Interviewer: An arginine sits on a strand of this target, a DUF3630 family protein from Pseudomonadota, near a patch of hydrophobic side chains. The binder is a nanobody, numbered sequentially.

Target: MAKTYLFLKPSELPLSASDLSAESVSPIGAEEVATCLKQALPSLAWSSPTEASGETENGWVEFSQPGEGSTRSLALRCSLRSDYSSLVQSLCDRFGWVAFDQTPMMFQPHRIPTAV

Starting nanobody: QVQLVESGGGLVQPGGSLRLSCAASGSPISNYNIGWYRQAPGKQRELVAHITTDGRTIYADSVKGRFTISRDNAKNTVYLQMNSLKPEDTAVYYCNEDFYLNVGGRYFVFPLMESWGQGTQVTVSS

Computed backbone of the complex, before any changes:
Amino acid sequence: MAKTYLFLKPSELPLSASDLSAESVSPIGAEEVATCLKQALPSLAWSSPTEASGETENGWVEFSQPGEGSTRSLALRCSLRSDYSSLVQSLCDRFGWVAFDQTPMMFQPHRIPTAV
Amino acid sequence: QVQLVESGGGLVQPGGSLRLSCAASGSPISNYNIGWYRQAPGKQRELVAHITTDGRTIYADSVKGRFTISRDNAKNTVYLQMNSLKPEDTAVYYCNEDFYLNVGGRYFVFPLMESWGQGTQVTVSS
């Protein structure tokens, strides 16, 4: 079984969970994601401009951006058997993204993850 | 890597029933949260039902009590049982891997597959 985190690019930080909307987030372009992930995780193997996977110190990861054209999200699929929260937090911190897991917990740059 | 194919649609009278199938190939469906969606002509695609890998379910208000989403991991398939069908249920039905987010009673759904299948047509007409 796999766990999924969803990353979004907010128009303002910090993002209140109550403000989440189509207006409060913006697309994360594939070129931006690739640049950011190659910087943070240079060992990932890219099977397309929008799909990458590989081993990290936290375990196996698979990143994807669903659909064509503009997208408002980046998905990370990873193993349920490992804790990826520090990786998710570090990406949020570095690139100004927010993230949600499926419970949901909300991650923001430089803030403790909170249940929302 | 997973591929999903919809089937089971057809023409049915109001009050009738249909069961739709979302068959997976290329990967075990047990790894994926799955949503059923529908799109009527001239309307936006909307979530109908969602099932998690651990079996939790969510339904659109318009179908609660009439539709049941279920998974059969041994058959690599997710089903949508549709009972008490109404003309308003007429649409093409699609399944997709998705991410469901409920924040303060507001929900957001993010389809996670790059493309949609051909879907399966459901027509409810007397």

How do they meet?

Designer: Mostly through the binder's CDR3, whose Glu97 forms a salt bridge with that arginine, Arg77. All structures and binding changes here are computed, with none measured in a lab. Each mutant is compared with the template, the best design so far.

Interviewer: Does S30T with F99K strengthen binding?

Designer: No, predicted binding gets much weaker, and no reliable pose emerges. Ser30 in CDR1 only grazes the target's Met1, but Phe99 in CDR3 lies against target Thr4, Tyr5, Leu6, Phe100, Asp101 and Gln102. Burying a charged lysine there is the likelier problem.

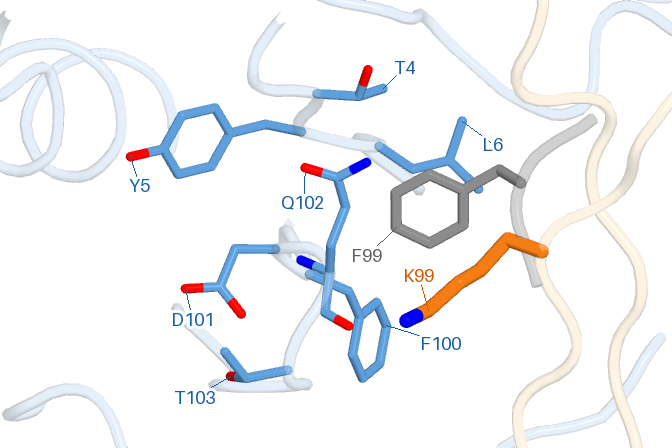
F99K near target Leu6 and Phe100, with the old side chain gray, the new one orange and target residues blue. Each close-up shows one of several predicted models, with close polar atoms joined by dashes; the text goes by what most predictions agree on, which may be fewer bonds.

Interviewer: Is L101S, G104D and E114D an improvement or a regression?

Designer: A large predicted regression, with no dependable placement. In CDR3, serine gives up the leucine that covers target Phe100 and Pro104, Asp104 adds charge where glycine skims target Val116, and Asp114 keeps a negative charge where the template's already sits near target Glu51. Any could contribute.

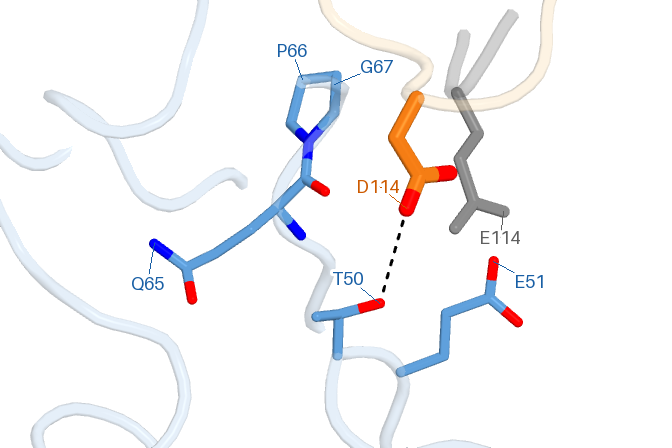
E114D beside target Thr50, Glu51 and Gly67.

Interviewer: Briefly: T53Q, E97A, F99L and binding?

Designer: They severely impair it in the model, leaving the pose uncertain. Thr53 in CDR2 rests on target Met1 in the template. Alanine cannot keep the Arg77 salt bridge, and leucine lacks Phe99's broad ring, so two central contacts may suffer together.

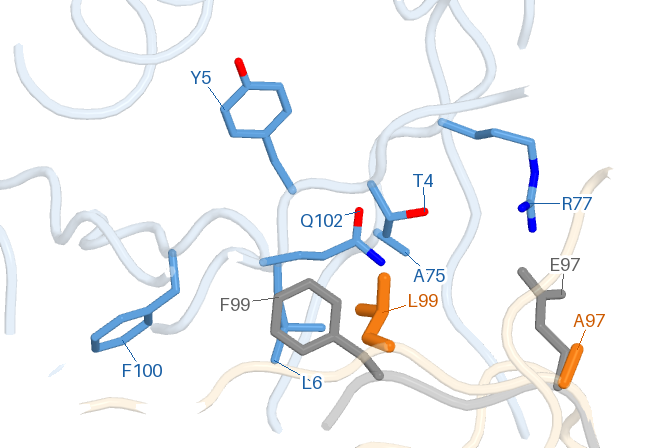
F99L and E97A, overlaid on the earlier pose, near target Leu6, Arg77 and Phe100.

Interviewer: Imagine the template with only R106E and L112D. How would affinity compare?

Designer: Far lower, by prediction, with no settled pose. The binder's Arg106 hydrogen-bonds to the backbone of target Ala17, Ser18 and Leu20, and glutamate cannot donate such bonds. Asp112 also puts charge where leucine brushes target Leu6 and Ala75.

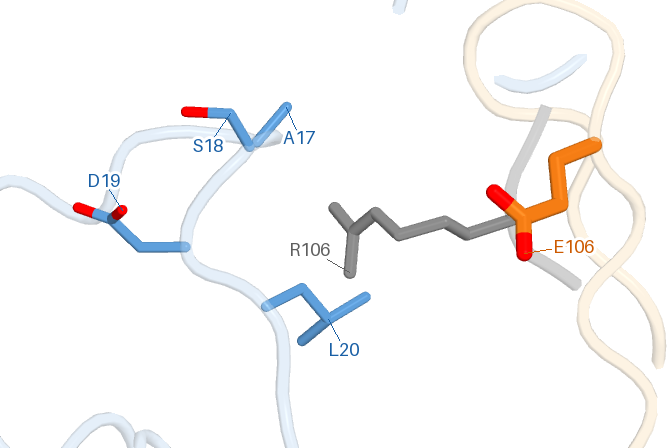
R106E, overlaid on the earlier pose, beside target Ala17, Ser18 and Leu20.

Interviewer: How does N31F with V103I look?

Designer: Promising: predicted binding improves, and this becomes the template. Phe31 in CDR1 settles against target Met1, which asparagine hardly reaches. Ile103 in CDR3 keeps valine's contacts with target Ala17 and Val116 and adds Phe100. Extra hydrophobic contact plausibly outweighs Arg106 losing its bond to Ala17.

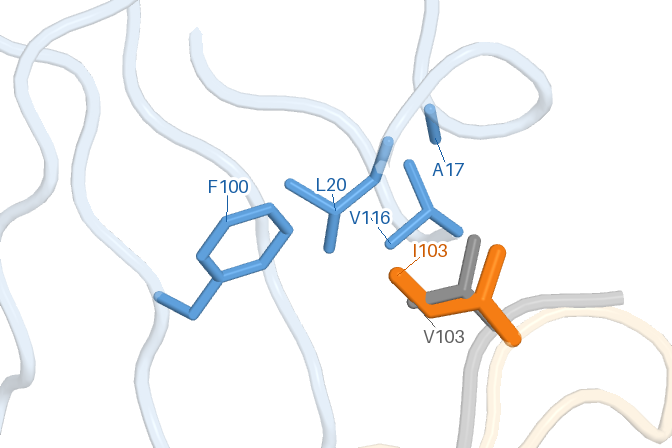
V103I among target Ala17, Phe100 and Val116.

Interviewer: Choose a label for F99N with F108V: beneficial, detrimental or neutral.

Designer: Strongly detrimental in the prediction, with no trustworthy pose. Both remove aromatic rings, one from the patch around target Leu6 and Phe100, the other from target Leu20. Smaller side chains probably leave those surfaces poorly covered.

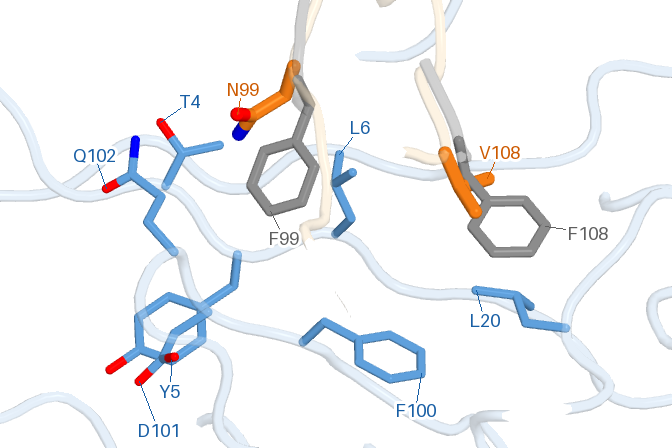
F99N and F108V near target Leu6, Leu20 and Phe100.

Interviewer: Does M113G with E114G strengthen binding?

Designer: Yes, it strengthens predicted binding, and both carry forward. Met113 makes only glancing contact. Glu114 hydrogen-bonds to target Ser48 and Thr50 but sits near the like-charged Glu51. The glycines touch lightly, while binder Pro111 gains contact with target Pro66, and Leu112 with Arg77. Relieved repulsion and a more flexible loop may explain it.

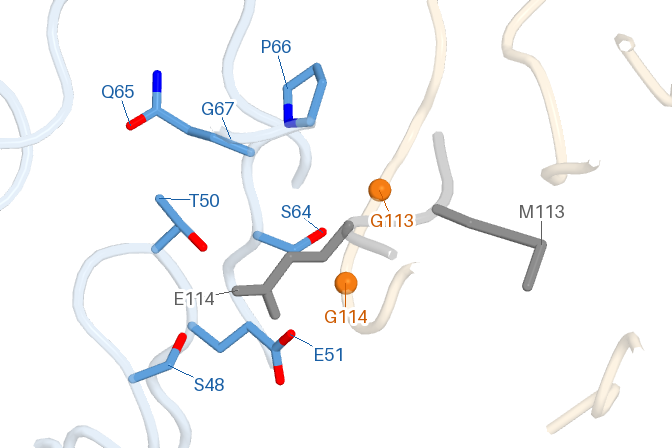
E114G and M113G near target Glu51, Ser64 and Pro66.

Interviewer: Is I103D with P111M an improvement or a regression?

Designer: A steep modelled regression, without a convincing pose. Aspartate brings charge to the nonpolar spot by target Ala17 and Phe100, which is probably costly. Methionine also replaces the rigid proline resting on target Pro66.

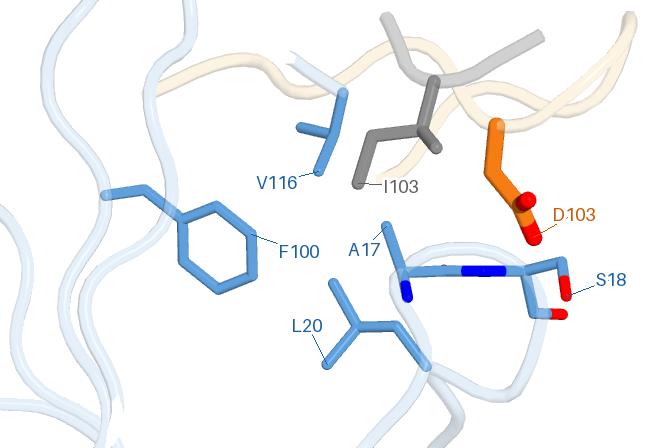
I103D near target Ala17 and Phe100.

Interviewer: Briefly: I103L, F110Y, G113W and binding?

Designer: They improve it, as computed, giving a new template. Leu103 adds target Leu20 and Val116 to Ala17 and Phe100. Tyr110 keeps phenylalanine's contacts with target Leu6 and Leu8. Trp113 lies against target Ser64 and Arg77, which glycine only skims, and an indole suits arginine's flat, charged group. Binder Leu112 leaves Arg77, while Gly114's backbone gains hydrogen bonds to target Glu51, Ser64 and Gln65. No substitution can take sole credit.

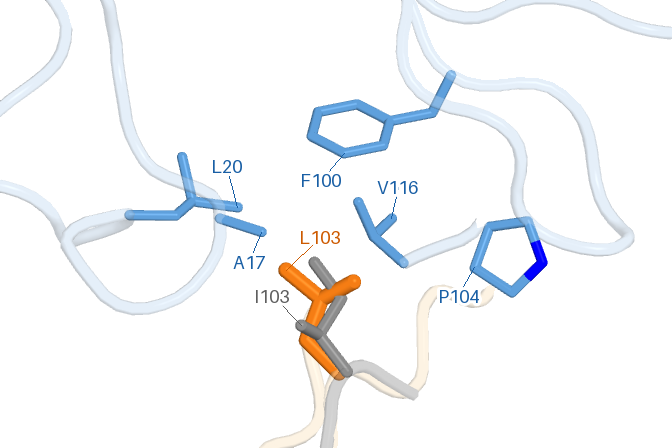
I103L among target Ala17, Leu20, Phe100 and Val116.

Interviewer: Suppose only F31V, L103I and L112I are added. How would affinity compare?

Designer: Higher predicted affinity, so this takes over as template. Yet Val31 loses target Met1, Ile103 loses Leu20 and Val116, and Ile112 loses Thr4 while keeping Ala75 and its backbone bond to Ser64. The contacts don't explain the gain.

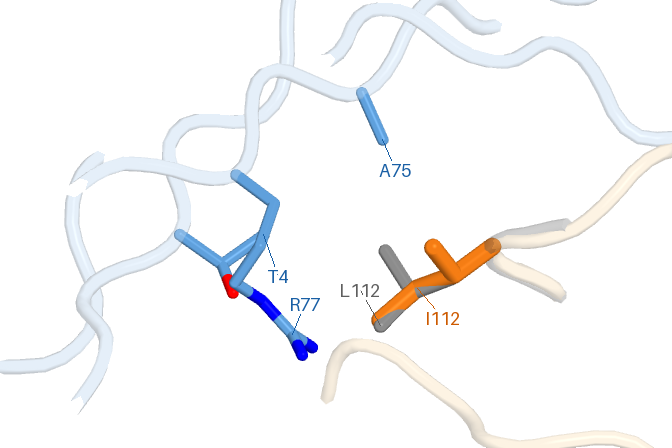
L112I near target Thr4, Ala75 and Arg77.

Interviewer: How does E97Y with P111H look?

Designer: Very poor; modelled binding deteriorates sharply and the pose becomes uncertain. Tyrosine removes the charge that pairs with target Arg77, and histidine replaces the proline against target Pro66. The salt bridge is a plausible cause, though it isn't tested alone.

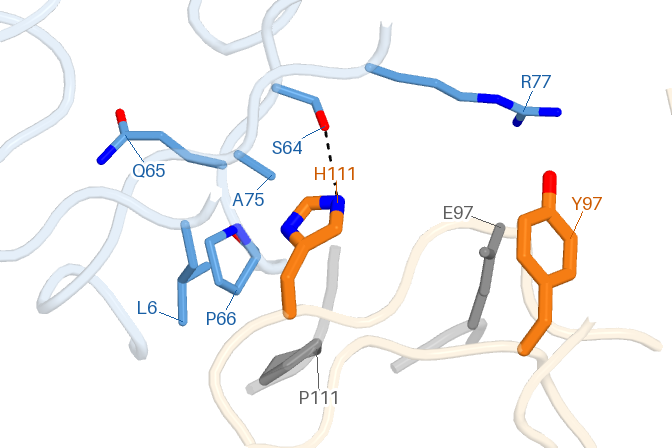
P111H and E97Y near target Pro66 and Arg77.

Interviewer: Which label fits I103V, Y110F and W113L?

Designer: Detrimental, the prediction says. Val103 keeps target Ala17 but loses Phe100. Leu113 makes only faint contact where tryptophan covers target Ser64 and Arg77, and Gly114 loses its bond to Ser64. Phe110 matches tyrosine's contacts with target Leu6, Leu8 and Ser73, so the two smaller aliphatic side chains seem likelier causes.

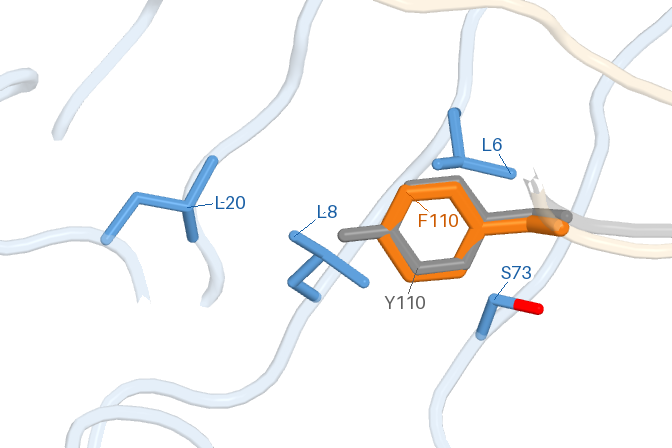
Y110F among target Leu6, Leu8 and Ser73.

Interviewer: Does F108P with I112L strengthen binding?

Designer: No, it is predicted to weaken greatly, with no clear pose. Leucine at 112, beside target Ala75, is compatible with earlier templates. That points to proline, which removes the ring on target Leu20 and constrains the loop's backbone.

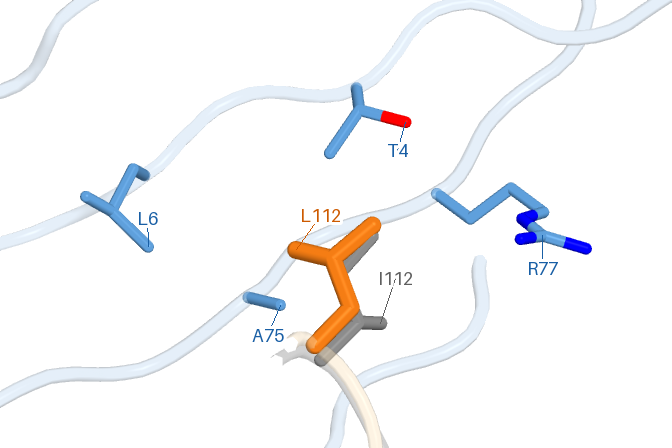
I112L near target Thr4, Leu6 and Ala75.

Interviewer: Is F99M with N102F an improvement or a regression?

Designer: A major predicted regression. Met99 keeps target Thr4, Leu6, Asp101 and Gln102 but loses Tyr5 and Phe100, and binder Leu101 slips off target Pro104. Phe102, like asparagine, just brushes Pro104. Hydrophobicity alone seems insufficient at 99, where the ring's shape probably matters.

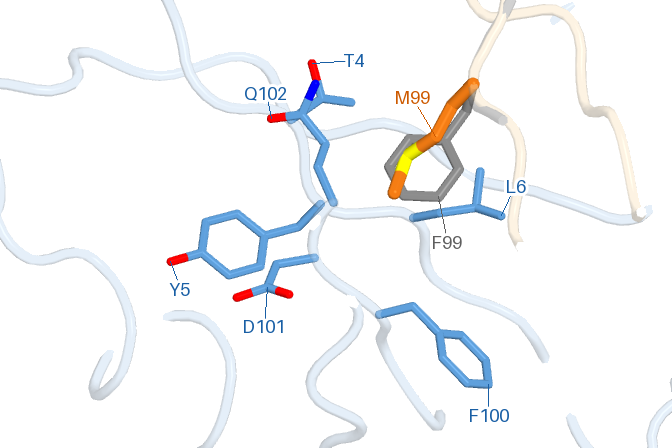
F99M near target Tyr5, Leu6 and Phe100.

Interviewer: Briefly: R106Q, P111M, G114H and binding?

Designer: They impair predicted binding. Gln106 loses arginine's hydrogen bonds to the backbone of target Ser18 and Leu20. Met111 still contacts target Pro66, though binder Trp116 no longer does. His114 gains a hydrogen bond to target Thr50 and keeps the one to Ser64, but loses glycine's backbone bonds to Glu51 and Gln65. The losses apparently dominate.

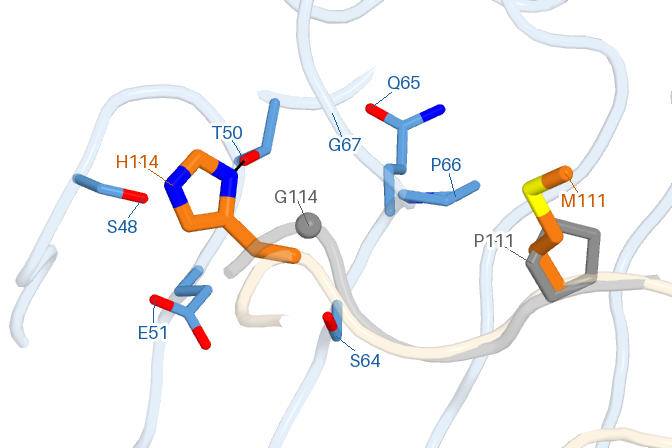
G114H and P111M near target Thr50, Glu51 and Pro66.

Interviewer: Which design comes out best?

Designer: The template formed by F31V, L103I and L112I. It differs from the start by N31V, V103I, F110Y, L112I, M113W and E114G, and has far better predicted binding and a confidently modelled interface.

Final nanobody: QVQLVESGGGLVQPGGSLRLSCAASGSPISVYNIGWYRQAPGKQRELVAHITTDGRTIYADSVKGRFTISRDNAKNTVYLQMNSLKPEDTAVYYCNEDFYLNIGGRYFVYPIWGSWGQGTQVTVSS

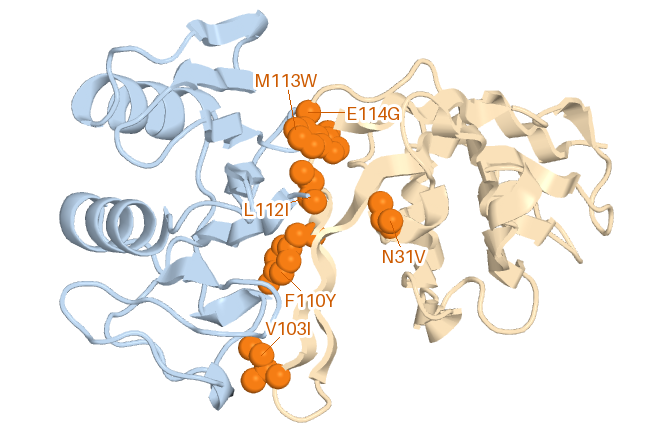
The final complex, with the target pale blue, the binder pale orange and side chains that differ from the start as orange spheres.

Interviewer: What does this target want from a binder?

Designer: The predictions favor a CDR3 that covers its hydrophobic patch: Phe99 against target Leu6 and Phe100, Leu101 against Pro104, isoleucine or leucine at 103 by Ala17, and aromatic rings at 108 and 110 over Leu20, Leu6 and Leu8.

Around that, they favor Glu97 and Trp113 at target Arg77, Arg106 bonding to the backbone at Ser18 and Leu20, Pro111 on Pro66, Ile112 by Ala75, and Gly114 bonding through its backbone to Glu51, Ser64 and Gln65. From the framework, Arg45 pairs with target Glu68 and Trp116 meets Pro66.

They disfavor replacing the rings at 99 and 108, putting charge on the hydrophobic patch, losing Glu97 or Arg106, and keeping an acid beside target Glu51. Every mutant combines substitutions, so these preferences remain inferences.